The target is a Bet v I/Major latex protein domain-containing protein from Dothideomycetes.

Target sequence: MPFPVLFAIDGSHRHEIMLVESTDSLKALNAKISSLAADSPNCQEFMSKYKKKGGAQHITEMKVRWSTAGREAKTWPATTTVTQDNLEAVLKMVEISGIGRDVLEVKLEAGEEEGKE

Starting minibinder: SIDPENFELPDLSPGERRALAREIYRVLAALGIPRKDFRLAPDDPRQWKAAGAIVASWRRENQ

A model of the two together, with the target as the first chain:
Amino acid sequence: MPFPVLFAIDGSHRHEIMLVESTDSLKALNAKISSLAADSPNCQEFMSKYKKKGGAQHITEMKVRWSTAGREAKTWPATTTVTQDNLEAVLKMVEISGIGRDVLEVKLEAGEEEGKE
Amino acid sequence: SIDPENFELPDLSPGERRALAREIYRVLAALGIPRKDFRLAPDDPRQWKAAGAIVASWRRENQ
Repeated sequence: MPFPVLFAIDGSHRHEIMLVESTDSLKALNAKISSLAADSPNCQEFMSKYKKKGGAQHITEMKVRWSTAGREAKTWPATTTVTQDNLEAVLKMVEISGIGRDVLEVKLEAGEEEGKE
Repeated sequence: SIDPENFELPDLSPGERRALAREIYRVLAALGIPRKDFRLAPDDPRQWKAAGAIVASWRRENQ
């Protein structure tokens, strides 16, 4: 069953919302976030900072920022890098934690997707 | 009285859109995300579906 997850581009305070399933592949999740980031008013202001004109962008890193509510800082990491191997567990923990508590953070880089004229 | 998990954005009246948007912003503010850090796009059904789901989840956690 899909559930809502907040995400932010690294270095931005603006958030976007997406629906995910805990069984989404990392490739599918990256594609969803890239699509949303390209068109979202919540990403566009920050995206011009990272985007070359006419270029596409891709995700180079995904982390979850764990909420500090109900978690001891000494025993709980501030973030966990998301990989294909841990993605399902991370998403299930985000779902169980409750809405709006844990936030995905992504780093984007501009890429050369268009040919030069 | 719009069900935040079961609507189609084009089917909402202007009043229904305003009411749902107000609820979305109220819930996000309660989650610590102020209006300046999130904006609904008027013609983005994907975003509105996700935002409605967050409202519904909030209600379940707080009822």

Every structure and binding outcome here is a computed prediction, and nothing has been measured.

## Candidate 1: K36L+A50W

The binder's loop residue Lys36 grazes target Arg14, while Ala50, on helix 2, rests against target Ile17, Met18 and Leu19. As a result of K36L+A50W, much predicted affinity is lost, and the start remains the working design. No reliable bound pose emerges. Tryptophan may be too large to fit against the target strand, though the two swaps are not separated here.

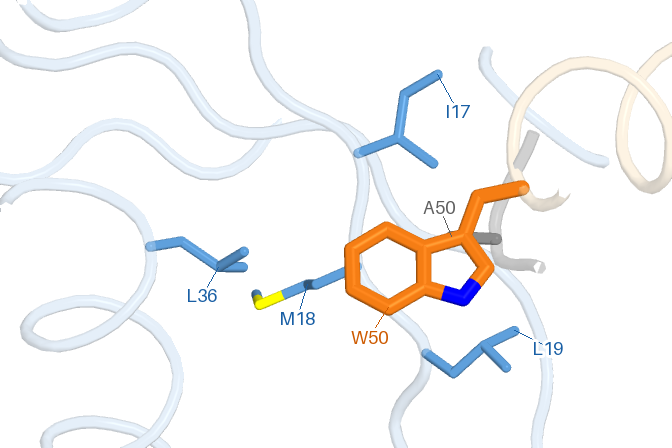
A50W, with the old side chain in gray, the new one in orange, and target Ile17, Met18, Leu19 and Leu36 in blue. The close-ups each come from a single predicted structure, whose polar contacts are dashed; the discussion ignores those that don't recur across predictions.

## Candidate 2: F38H+R39K

In the binder's loop, Phe38 lies against target Glu16, Ile17 and Asn42, and the Arg39 backbone hydrogen-bonds to that same Asn42. Taken together, these swaps appear to strongly disfavor binding in the prediction, and both are dropped. The binder can no longer be placed with confidence. One plausible cause is that polar histidine covers target Ile17 less well than phenylalanine.

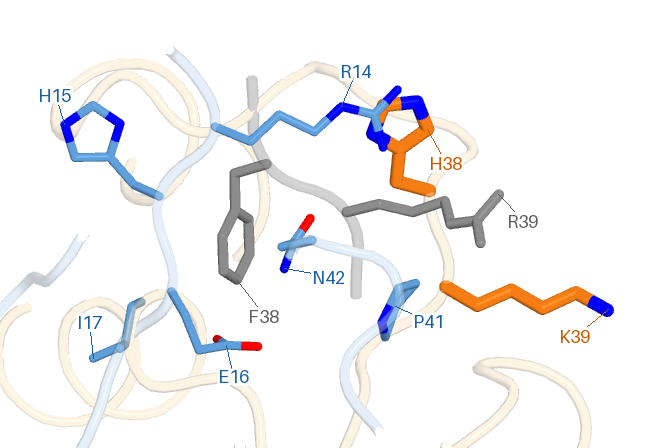
F38H+R39K laid onto the earlier design's pose, near target Glu16, Ile17, Pro41 and Asn42.

## Candidate 3: L28V+R39V+E61M

Binder Leu28, on helix 1, contacts target Ile17, and Arg39 bonds through its backbone to target Asn42. Binder Glu61, on helix 2, meets target Gly98 and hydrogen-bonds to the backbone of target Ile99. In terms of predicted binding, the trio is an improvement and becomes the working design.

Val39 keeps the backbone bond, which needs no arginine side chain. Val28 and Met61 only brush the target, and binder Phe38 loses target Glu16 while binder Ile54 and Ser57 ease off target Ile99. These thinner contacts do not explain the gain.

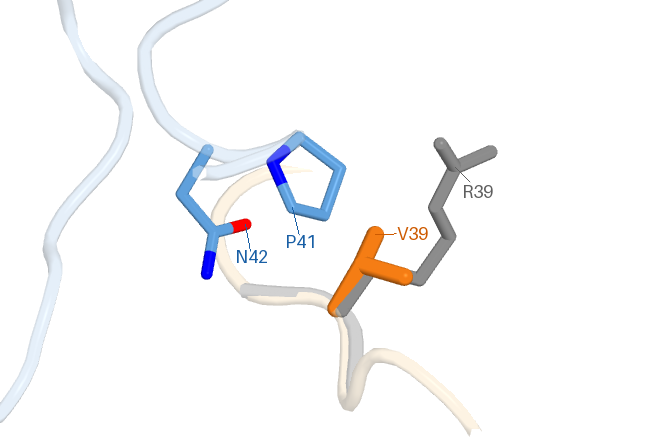
R39V beside target Pro41 and Asn42.

## Candidate 4: D37K

Asp37, in the binder's loop, leans on target His13 and shares a backbone-to-backbone hydrogen bond with target His15. With D37K, the binder ends up binding far worse in the model, so Asp37 stays. Lysine keeps the backbone bond but leaves His13, and binder Ile54 loses target Leu6, although a few contacts form elsewhere. A positive charge may be unwelcome so near target Arg14.

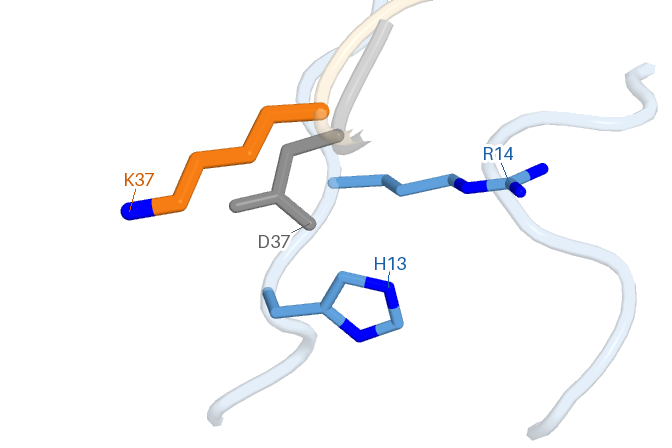
D37K beside target His13 and Arg14.

## Candidate 5: S57H

Ser57, on the binder's helix 2, only just reaches target Ile99. The thing to know about S57H is that it strengthens the predicted interaction, so it is carried forward. Histidine now sits against Ile99, probably because its ring spans a gap that serine is too short to fill.

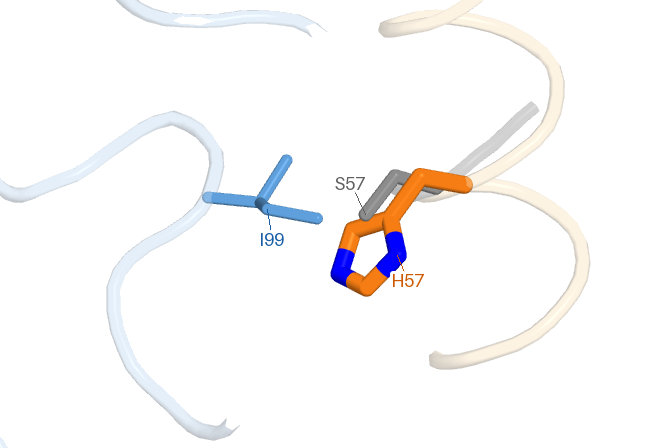
S57H beside target Ile99.

## Candidate 6: K36Q+A50W

In the working design, the Lys36 backbone hydrogen-bonds to target Arg14, and Ala50 still faces target Ile17, Met18 and Leu19. As a result of K36Q+A50W, computed affinity falls sharply, and neither swap is kept. There is no trustworthy pose. Tryptophan at position 50, shared with candidate 1, is the likelier culprit.

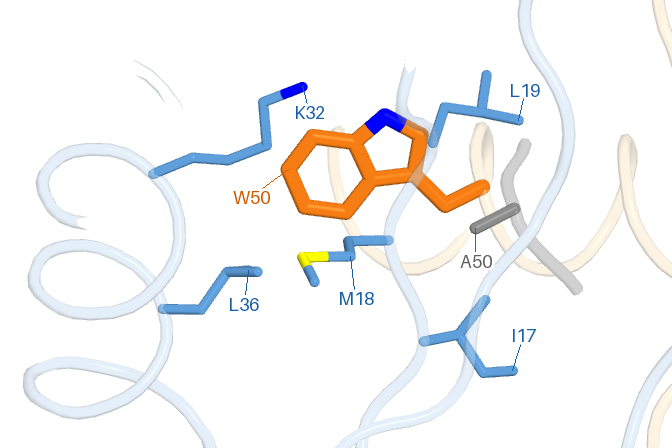
A50W among target Ile17, Met18, Leu19, Lys32 and Leu36.

## Candidate 7: D37L

This swap puts a similarly sized nonpolar side chain in place of binder Asp37, which touches target His13 and pairs with the backbone of target His15. Taken on its own, D37L is predicted to disfavor binding heavily and is set aside. Leucine preserves both contacts, though binder Ile54 again loses target Leu6. Filling the space seems insufficient, which suggests that aspartate's negative charge suits the target's His13, Arg14 and His15 stretch.

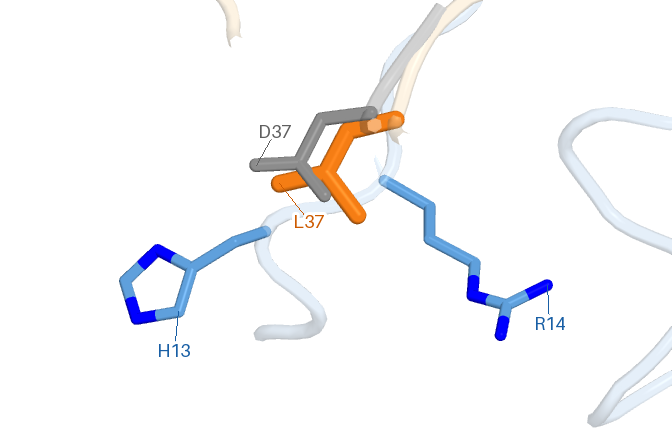
D37L beside target His13 and Arg14.

## Candidate 8: D37S+A50Y+A53M

Binder Asp37 meets target His13 and His15, Ala50 covers target Ile17 through Leu19, and Ala53, a helical turn later, touches target Pro4. For modelled binding, this set is a large step backward from the working design, which stands.

Ser37 trades His13 for closer contact with His15, Tyr50 keeps alanine's partners, and Met53 adds target Leu19. However, binder Ile33 loses target His15, Ile54 loses target Leu6, and Arg46 loses its hydrogen bond to target Ser35. Either the missing aspartate or the added bulk could be responsible.

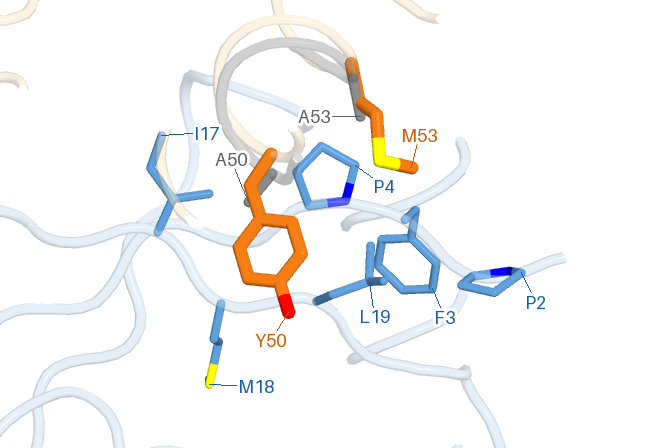
A50Y+A53M against target Pro4, Ile17, Met18 and Leu19.

## Candidate 9: A41V+A51Y+H57V

The binder's loop residue Ala41 touches target Pro41. On helix 2, Ala51 skims target Ile17 and His57 rests on target Ile99. With these swaps, the binder is expected to bind far worse, and all are discarded.

Val41 holds its contact, Tyr51 presses on Ile17 and hydrogen-bonds to target Glu16, and Val57 now meets target Pro2 and Leu19. Binder Arg46 loses target Ser35 and Leu36, and Gln47 stops packing against target Glu16. Helix 2 seems to have shifted, making new contacts at the expense of existing ones.

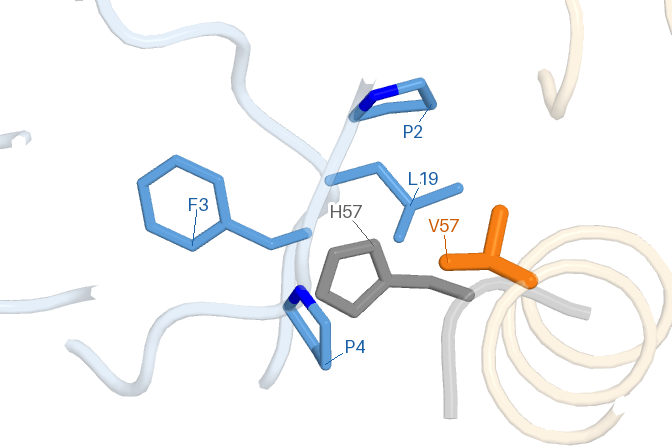
H57V, with the old binder laid onto the new pose, near target Pro2, Phe3, Pro4 and Leu19.

## Candidate 10: L31V+I54L

Binder Leu31, on helix 1, contacts target Gly100, and Ile54, on helix 2, sits among target Pro4, Leu6 and Ile17. The thing to know about this pair is that it strengthens the computed interaction, and both swaps join the working design.

Val31 keeps Gly100, while Leu54 keeps Pro4 and Ile17 but gives up Leu6. Binder Asp44 also comes near the like-charged target Glu16. The nonpolar shapes may fit better, but the contacts offer no clear explanation.

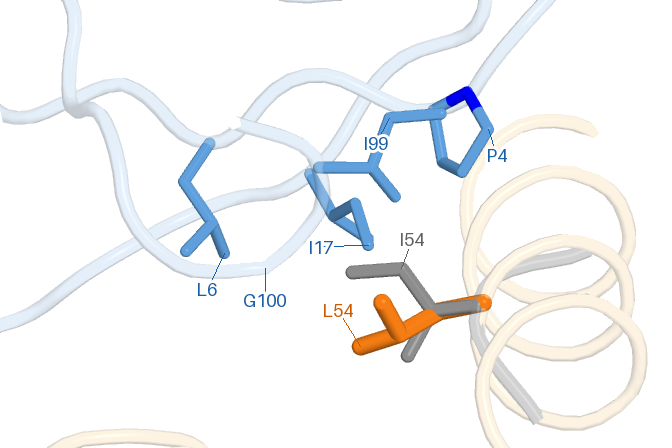
I54L among target Pro4, Leu6, Ile17, Ile99 and Gly100.

## Candidate 11: K36T+A51E

Binder Lys36 and Ala51 make glancing contact with target Arg14 and Ile17, respectively. As a result of K36T+A51E, a great deal of predicted affinity is lost, and the pair is dropped.

Thr36 remains peripheral, but Glu51 lies against Ile17 and close to target Glu16, so charge repulsion is a likely cause. Binder Phe38 loses Ile17 and Ala50 loses target Leu19. A new salt bridge from binder Arg46 to target Asp39 apparently cannot compensate.

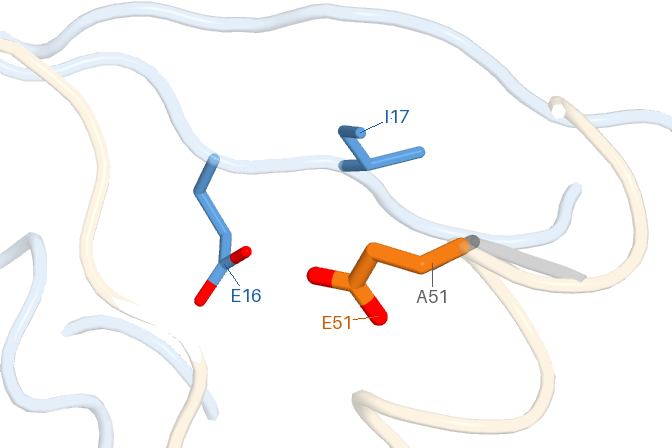
A51E beside target Glu16 and Ile17.

## Candidate 12: F38L+Q47H

Binder Phe38 covers target Ile17, while Gln47, on helix 2, lies along target Glu16 and hydrogen-bonds to it. Taken as a pair, the swaps greatly disfavor modelled binding and are not kept. Leu38 reaches target His15 and Ile17, and His47 retains the hydrogen bond without the packing. Losing either the phenyl ring or glutamine's close fit may outweigh contacts gained elsewhere.

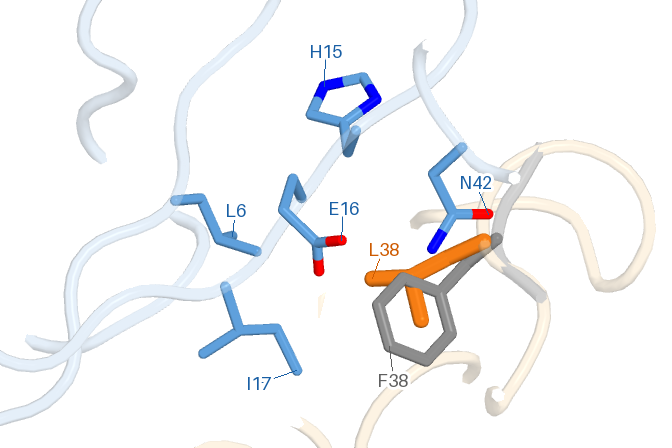
F38L among target Leu6, His15, Glu16, Ile17 and Asn42.

## Candidate 13: V31N

Binder Val31 sits against Gly100 in a target loop. In terms of predicted binding, V31N is neither a clear gain nor a clear loss, so valine stays. Asparagine keeps that contact, and binder Leu54 picks up target Ile99. The site seems to accept a compact side chain whether polar or not.

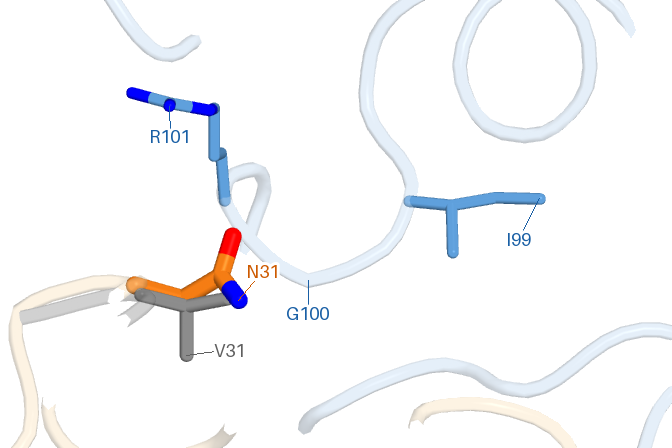
V31N beside target Ile99, Gly100 and Arg101.

## Candidate 14: A41M+K49I+H57L

Binder Ala41 touches target Pro41, Lys49 on helix 2 grazes target Leu19, and His57 leans on target Ile99. As for this combination, the binder ends up with far weaker predicted binding, and the working design is unchanged. Met41 adds target Ser40, Ile49 stays marginal, and Leu57 moves from Ile99 to target Pro4. As in candidate 9, position 41 grows while histidine is removed, and either change could be costly.

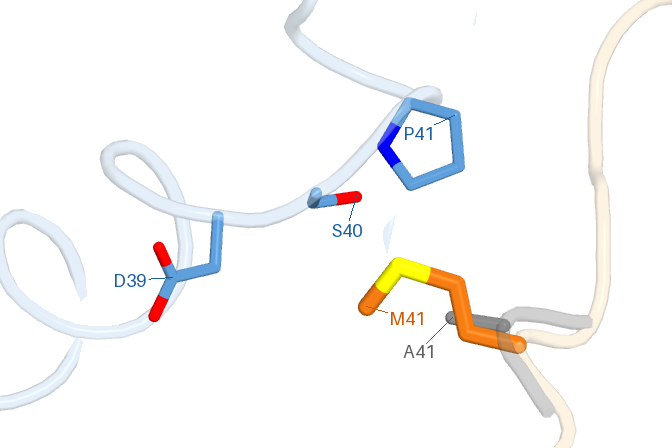
A41M beside target Asp39, Ser40 and Pro41.

## Candidate 15: A50V+A51W

Binder Ala50 nestles against target Ile17, Met18 and Leu19, while Ala51 lightly touches that same Ile17. The thing to know about A50V+A51W is that it severely weakens the predicted interaction, so both alanines stay. No convincing pose is found. Larger side chains here probably hold helix 2 away from the target strand.

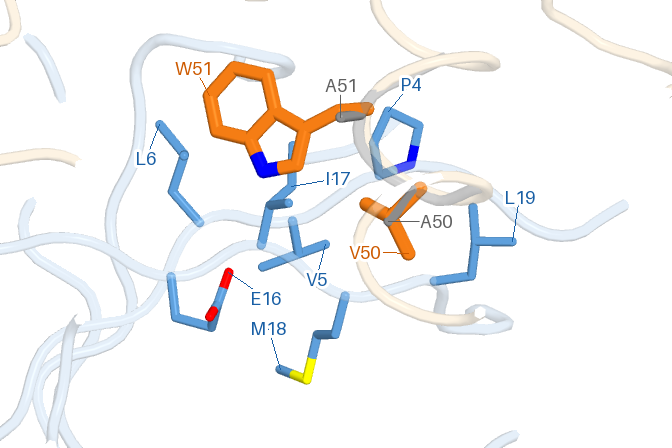
A50V+A51W laid onto the earlier design's pose, near target Pro4, Leu6 and Glu16 through Leu19.

## Candidate 16: K36G

Binder Lys36 has only a faint contact with target Arg14. Taken on its own, K36G appears roughly binding-neutral in the model, and lysine is retained. Glycine keeps the faint contact, so the side chain seems dispensable. This points toward the partner swaps as the cause of the losses in candidates 1, 6 and 11.

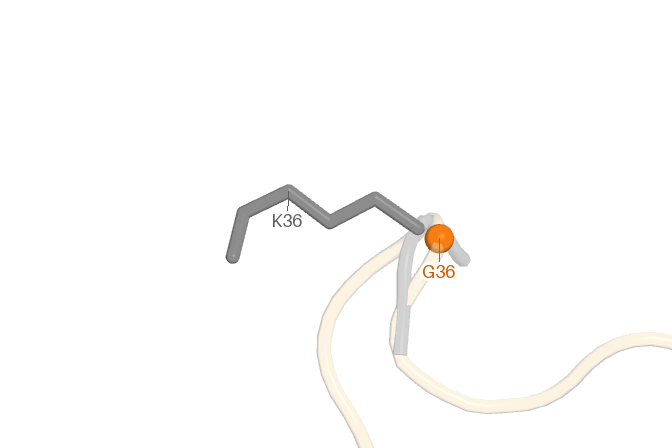
K36G, with no target residue close enough to be drawn.

## Candidate 17: L54N+H57L

Binder Leu54 rests on target Pro4 and Ile17, and His57 on target Ile99. As a result of L54N+H57L, predicted affinity is lost, and neither swap is adopted. Asn54 keeps both neighbors, and Leu57 touches Pro4 as well as Ile99, but binder Arg46 loses its bond to target Ser35. Placing a polar amide in a nonpolar patch is a plausible cost, though removing histidine may contribute.

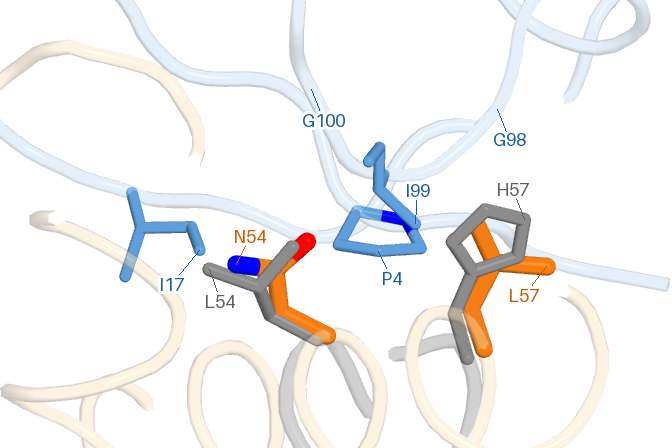
L54N+H57L near target Pro4, Ile17, Gly98, Ile99 and Gly100.

## The best design and what the target wants

The best design is candidate 10, which carries L28V+L31V+R39V+I54L+S57H+E61M and is predicted to bind far better than the start.

Final sequence: SIDPENFELPDLSPGERRALAREIYRVVAAVGIPRKDFVLAPDDPRQWKAAGALVAHWRRMNQ

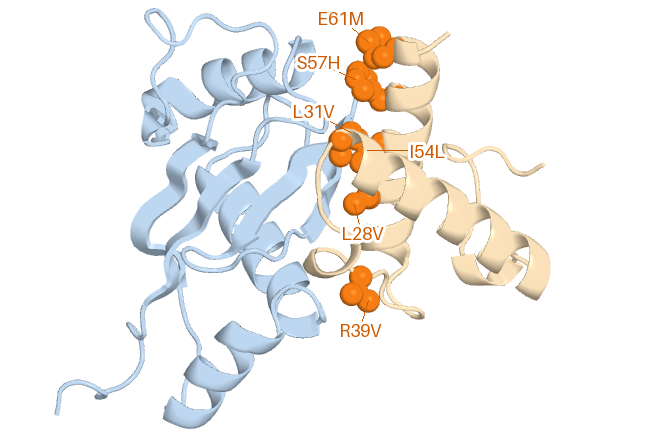
The whole final complex, with the target in pale blue, the binder in pale orange, and side chains that differ from the start as orange spheres.

The predictions favor a binder whose loop and helix 2 fit closely around the target strand from Glu16 to Leu19. In the loop, they favor backbone hydrogen bonds from positions 37 and 39 to target His15 and Asn42, with aspartate at 37. On helix 2, they favor histidine over serine at 57, reaching target Ile99. Single swaps support both of these side-chain choices.

Combined swaps suggest, less firmly, keeping aromatic Phe38 on target Ile17, nonpolar Leu54 on target Pro4 and Ile17, and small alanines at 41, 50, 51 and 53. The best design also retains hydrogen bonds from binder Arg46 and Gln47 to target Ser35 and Glu16. Binder positions 31 and 36 look more forgiving.

The predictions argue against lysine or leucine at 37, bulk at 50 or 51, an acid at 51 beside target Glu16, and possibly a polar residue at 54. Extra contacts alone are a poor guide, since several candidates gain them while losing predicted affinity.